Engineer: This site poses a mixed problem: a greasy strand surface edged by acidic and basic side chains, so a binder has to bury oil and pair charge at once. The target is a bacterial UPF0033 domain-containing protein, and the binder is a nanobody. Numbering simply counts along each chain.
Target sequence: MAKTQDTAALSIRQVKAFLDITDVTCPLTFVKAQAALEELEAGQVLEIRLSEGEPIQNVPHSLKDEGHKILEASLNKDGTFTLFVAKNGL
Starting nanobody: EVQLVESGGGLVQPGGSLRLSCAASDYTIGRANMGWYRQAPGKGREFVAAISIIGDINYADSVKGRFTISRDNSKNTVYLQMNSLRAEDTAVYYCAASLRLTGPFEYWGQGTQVTVSS
Where do the two meet?

Analyst: On the target, I70, A73, L75 and F81 offer the greasy strand surface, P60 adds a helix contact, and E52, E72 and K64 carry the charge. The nanobody approaches with all three CDRs. Nothing here was measured in a lab: the structures are modelled, and each effect is called from how a structure prediction model scores the interface.

Engineer: Take R31T+I54H first. In CDR1, R31 forms a salt bridge with the target's E52; in CDR2, I54 rests against its P60. What does the pair do to the binder's predicted affinity?

Analyst: Lowers it, by a large margin, so the starting design stays the current lead. The model finds no pose it trusts, so there are no new contacts to read. Threonine can't replace arginine's charge opposite E52, which may contribute, but the two swaps aren't separated.

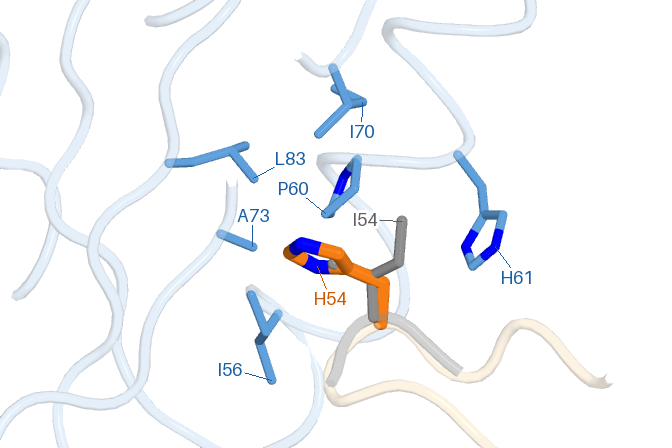
Close-up of I54H, laid onto the earlier design's pose, near target residues P60, H61 and I70; the old side chain is gray, the new one orange and the target blue. Throughout, dashed lines are the polar contacts of just the one model drawn; the description keeps to bonds found in a majority of the models.

Engineer: Next, Y27R+L101M. Y27 in CDR1 hydrogen-bonds to E52 and lies against it. L101 in CDR3 touches E72 and A73, with backbone H-bonds to both. Does this variant make the predicted association less stable?

Analyst: No, the association is predicted to become more stable, and this variant is the new current lead. R27 now forms a salt bridge with E52, while M101 keeps every contact L101 had. I53 loses its touch on L75. Positive charge facing E52 is a plausible reason, though the swaps came together and neither can claim the gain.

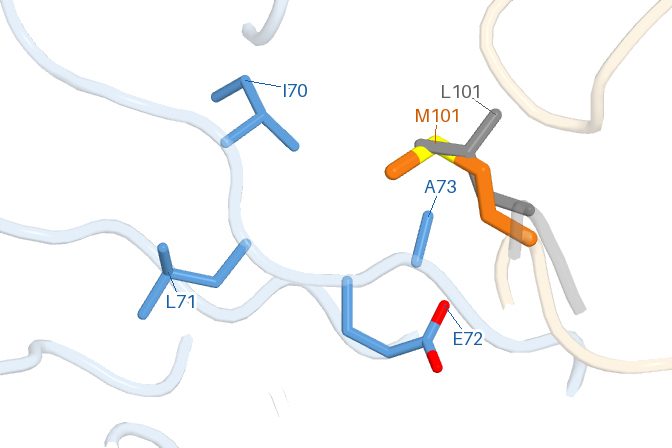
Close-up of L101M beside target residues I70, L71, E72 and A73.

Engineer: On that lead, I29F. I29 sits in CDR1 and only grazes the target's L75. Hypothetically, would phenylalanine here leave the nanobody a worse binder or a better one?

Analyst: Neither, by prediction; the two rank about the same, and the current lead stays. F29 has no lasting contact with the target. A side chain that hardly meets the target probably has little to gain or lose directly.

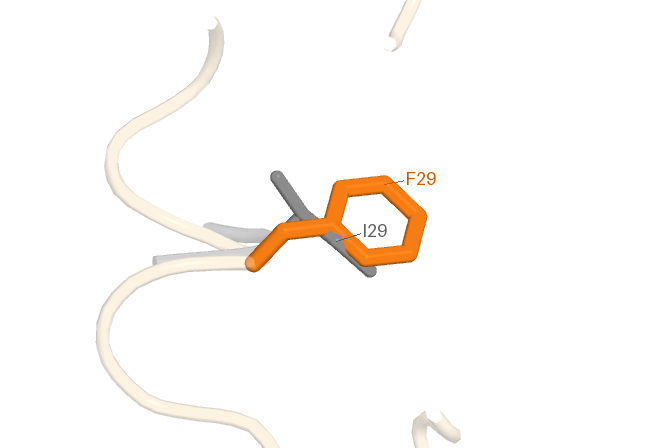
Close-up of I29F, with no target residue close enough to be drawn.

Engineer: Compare I54Y+T102N with the current lead, where I54 packs against P60 and I70, and T102 in CDR3 holds E72 through both backbone and side-chain H-bonds. Which is predicted to bind more tightly?

Analyst: The current lead does, by a wide margin, and it stays. Y54 still covers P60 and I70, adds A73 and gains a backbone H-bond to H61; I53 also reaches I56. N102 keeps the backbone H-bond to E72, but its side chain now bonds to the backbone of L71. Losing the side-chain bond to E72 may hurt, yet the contacts don't settle it, nor say which swap is to blame.

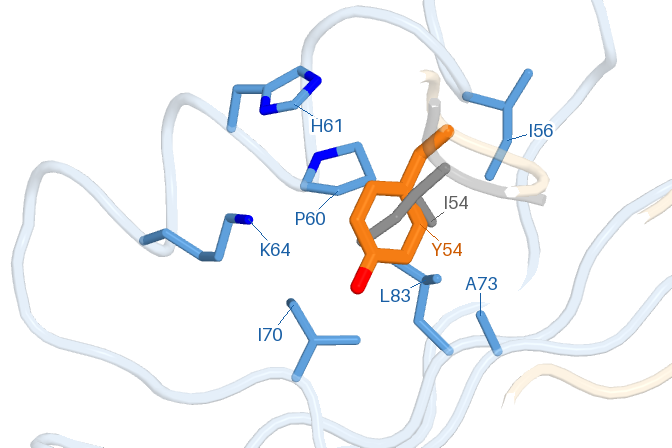
Close-up of I54Y among target residues P60, H61, I70 and A73.

Engineer: Does A32I+D56N leave predicted binding intact? A32 in CDR1 just brushes L75, and D56 in CDR2 forms a salt bridge with the target's K64.

Analyst: No, it is predicted to impair binding, and the current lead stays. I32 makes fuller contact with L75, while N56 has only an H-bond to K64. Asparagine is neutral, so the lost charge pairing is a reasonable suspect, but the swaps were made together.

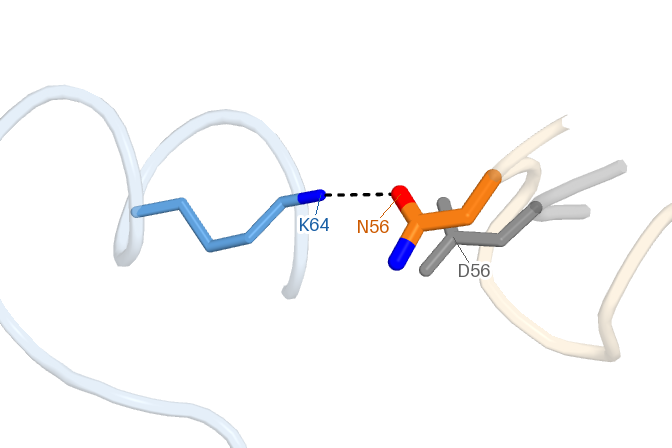
Close-up of D56N facing the target's K64.

Engineer: Now I54V alone, a slightly smaller greasy residue against P60 and I70. Does it enhance predicted binding?

Analyst: No, it is predicted to reduce binding, so the current lead stays. V54 still touches P60 and gains a backbone H-bond to H61, and R100 picks up a salt bridge with E72. What disappears is the contact with I70. Valine is probably a little too small to fill that space.

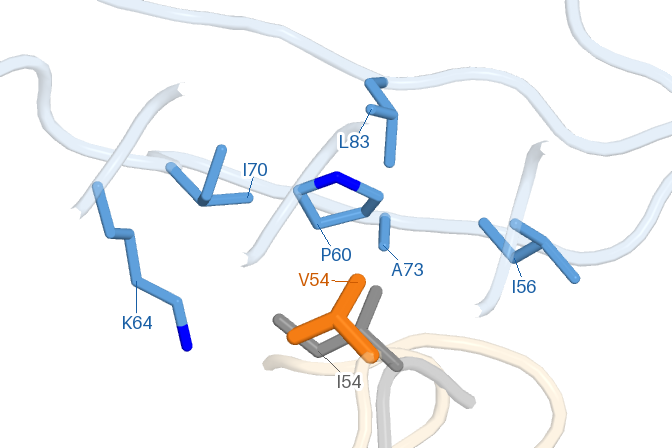
Close-up of I54V near target residues P60 and I70.

Engineer: Same position, opposite character: I54R, putting a long, charged side chain where isoleucine meets P60 and I70. What does it do to predicted affinity?

Analyst: Lowers it, a large drop; the current lead stays. There is no trustworthy pose, so no contacts can be compared. Placing a positive charge among greasy neighbors likely costs more than the added length returns.

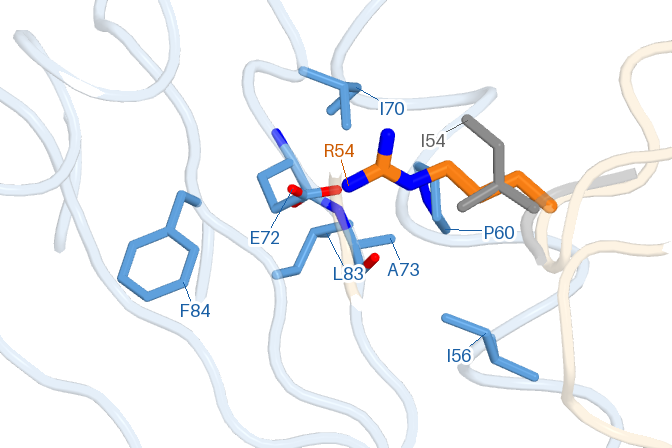
Close-up of I54R, laid onto the earlier design's pose, near target residues P60, I70 and E72.

Engineer: In CDR3, L99 packs against L75 and shares a backbone-to-backbone H-bond with it. Does L99H make the predicted association less stable?

Analyst: No, stability is predicted to be about the same, and the current lead stays. H99 keeps both the packing and the backbone bond to L75, and I53 gains contact with I56. Since the backbone bond doesn't depend on side-chain type, this position may be fairly forgiving.

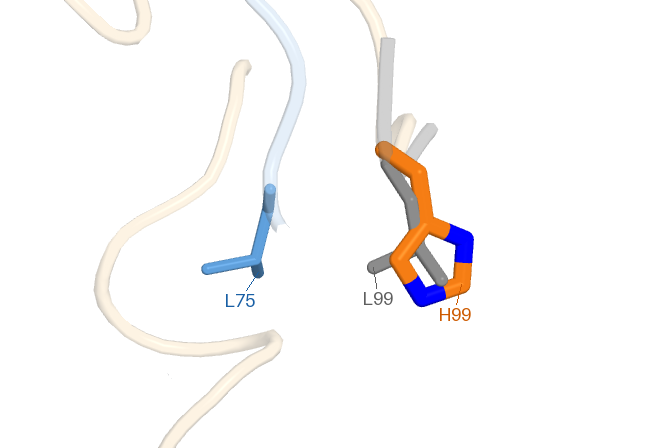
Close-up of L99H beside the target's L75.

Engineer: I53 in CDR2 packs on A73, S74 and F81. Hypothetically, would I53F, with its larger aromatic ring, be better or worse?

Analyst: Worse, and by a lot in the prediction; the current lead stays. Yet F53 keeps all three contacts and adds I56 and L75, while I54 also reaches I56. The contact list doesn't explain the drop. The ring may simply be too bulky here.

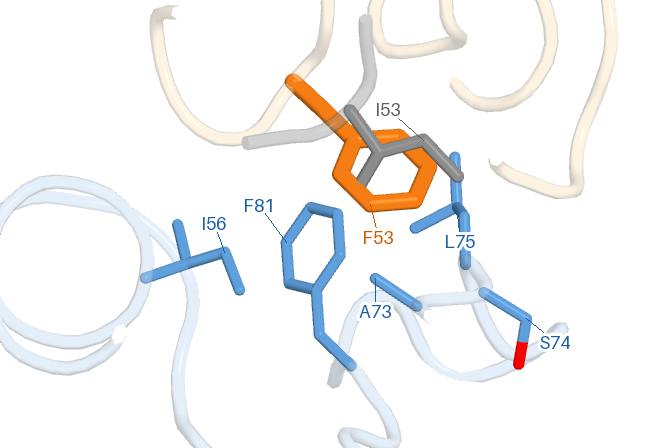
Close-up of I53F among target residues I56, A73, S74, L75 and F81.

Engineer: Compare I54T with the current lead. Threonine is close to valine in size but carries a hydroxyl, and I54 is the residue against P60 and I70. Which is predicted to bind more tightly?

Analyst: The current lead, by a large margin, and it stays. T54 holds on to P60 but loses I70. A smaller, more polar side chain is likely a poor match for this greasy patch.

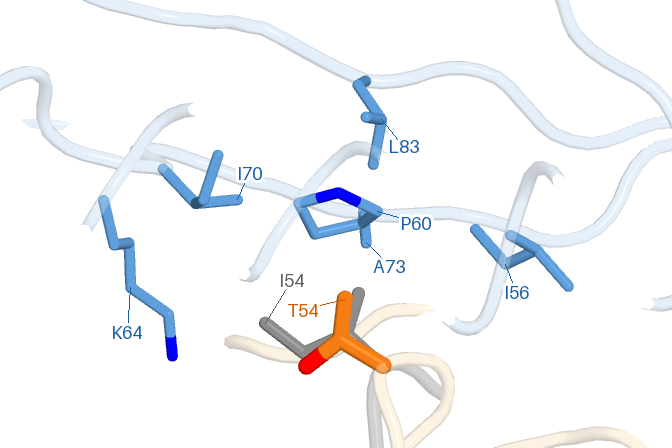
Close-up of I54T near target residues P60 and I70.

Engineer: M101 lies against E72 and A73 and has backbone H-bonds to both. Does M101P leave predicted binding intact?

Analyst: No, it is predicted to impair binding severely, and the current lead stays. No reliable pose emerges. Proline lacks the backbone N–H that other residues have, which could be costly at a position held by backbone H-bonds.

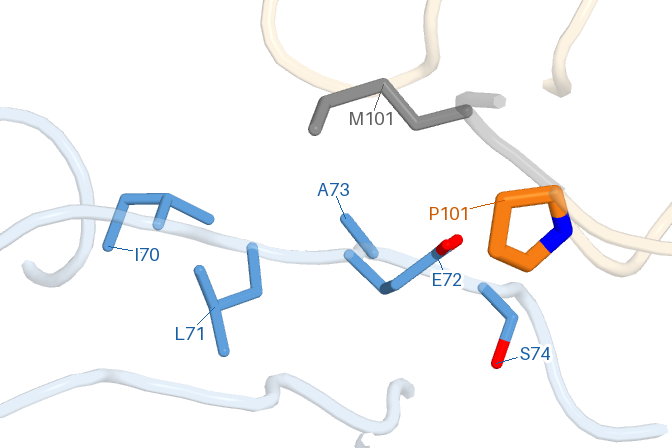
Close-up of M101P near target residues L71, E72 and A73.

Engineer: D56L+M101L removes the acid that pairs with K64 and returns position 101 to its original leucine, which made the same contacts with E72 and A73 as methionine. Does it enhance predicted binding?

Analyst: No, it is predicted to reduce binding greatly, so the current lead stays. Again the pose can't be trusted. Leucine at 56 can't pair with K64's charge, which may account for much of this, but the pair leaves each swap's share unknown.

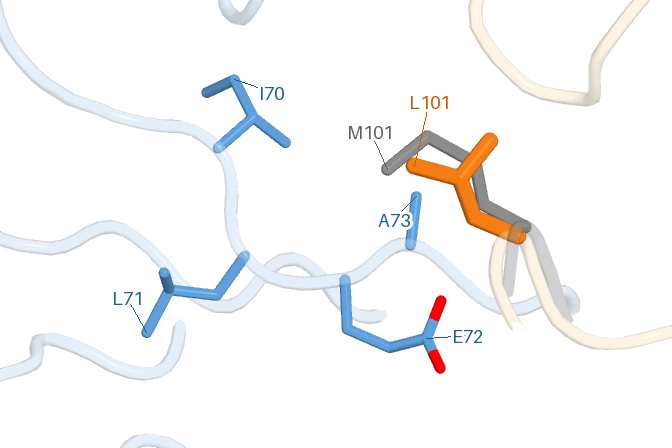
Close-up of M101L near target residues I70, L71, E72 and A73.

Engineer: A32 only brushes L75. What does A32Q, longer and polar, do to predicted affinity?

Analyst: Lowers it; the current lead stays. Q32 itself still just grazes L75. The changes are around it: R27 loses its salt bridge with E52, and L99 loses both its packing and its backbone bond to L75. The larger side chain may be disturbing its neighbors.

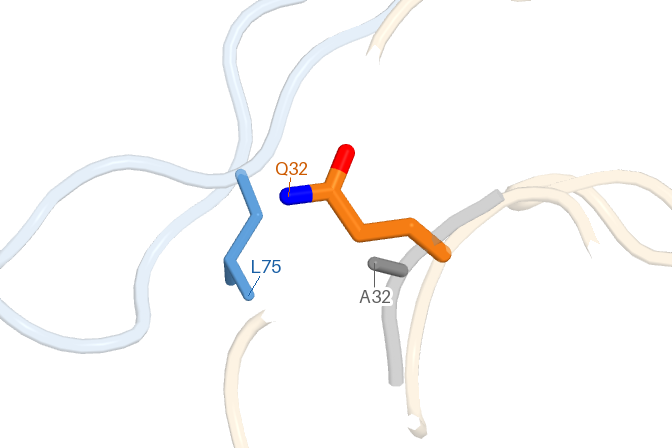
Close-up of A32Q near the target's L75.

Engineer: Back to I53, packed on A73, S74 and F81. Does trimming it with I53V make the predicted association less stable?

Analyst: Yes, it is predicted to become less stable, and the current lead stays. V53 keeps A73 and F81 but loses S74. Valine's smaller side chain probably covers less of the surface.

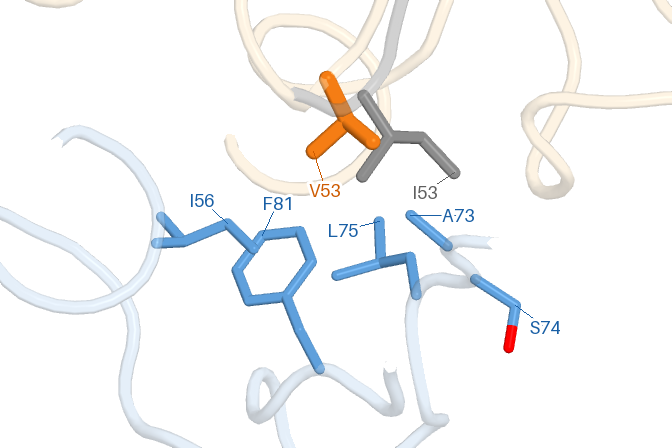
Close-up of I53V among target residues A73, S74 and F81.

Engineer: Hypothetically, would M101Y be better or worse? It puts a large aromatic ring where methionine meets E72 and A73.

Analyst: Much worse, by prediction; the current lead stays. Y101 keeps the earlier contacts and both backbone bonds, and adds I70. I53 regains L75, R100 touches E72 and forms a salt bridge with it, and L99 stops packing on L75. Those contacts mostly point the other way, so they don't explain the loss; the ring's bulk is only a guess.

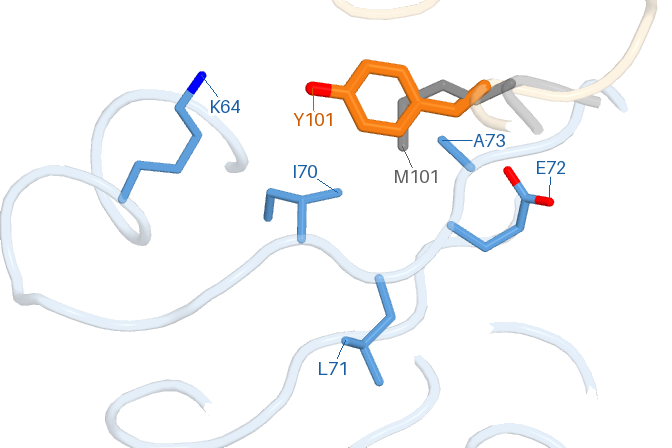
Close-up of M101Y near target residues I70, E72 and A73.

Engineer: Compare I29P with the current lead, in which I29 just grazes L75. Which is predicted to bind more tightly?

Analyst: The I29P variant, and it becomes the current lead. P29 has no lasting contact of its own. Nearby, R31 now packs on L75 and F81, and I53 reaches I56, while T28 and L99 give up their packing on L75. Proline's stiffness may favor a helpful CDR1 shape, an indirect effect the contacts can only suggest.

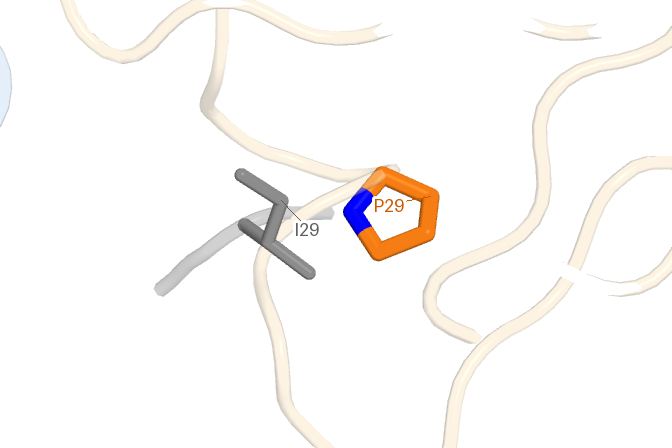
Close-up of I29P, with the old binder laid onto the new pose and no target residue close enough to be drawn.

Engineer: So which design ends up best overall?

Analyst: The one carrying Y27R+L101M+I29P. It is predicted to bind far better than the starting nanobody, with moderate confidence in the modelled interface.
Best design: EVQLVESGGGLVQPGGSLRLSCAASDRTPGRANMGWYRQAPGKGREFVAAISIIGDINYADSVKGRFTISRDNSKNTVYLQMNSLRAEDTAVYYCAASLRMTGPFEYWGQGTQVTVSS

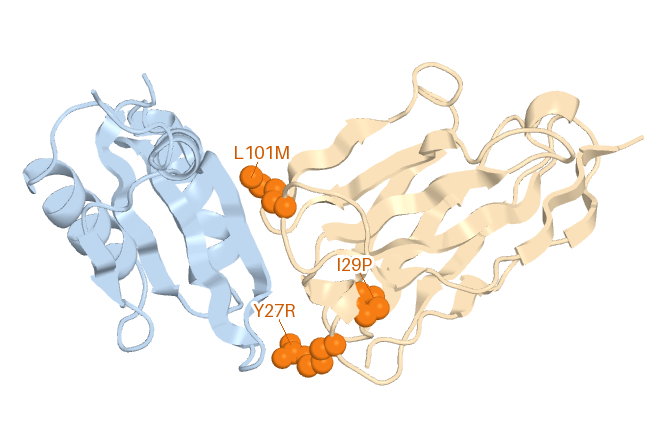
The whole final complex, with the target pale blue, the binder pale orange and the side chains that differ from the start as orange spheres.

Engineer: What does this target want from a binder?

Analyst: The predictions favor a greasy center with charges matched around it. In CDR2, keep isoleucine at 53 and 54. At 53, both smaller valine and larger phenylalanine lose. At 54, valine, threonine and arginine each lose alone, and histidine and tyrosine lose in pairs, so avoid charge, added polarity or lost size there.

Around that center, place arginine at 27 and 31 facing E52, and aspartate at 56 facing K64. That advice is softer, because those positions changed only alongside others. In CDR3, methionine suits 101, where proline and tyrosine each do badly; whether it beats leucine is unresolved. Threonine at 102 holds E72 well, though its replacement was tested only in a pair. Position 99 tolerates histidine.

In CDR1, keep 32 small: glutamine loses there, and isoleucine was tried only with another swap. Proline at 29 is predicted to help without touching the target, while phenylalanine there changes little. More contacts alone don't guarantee a better prediction, as I53F and M101Y show.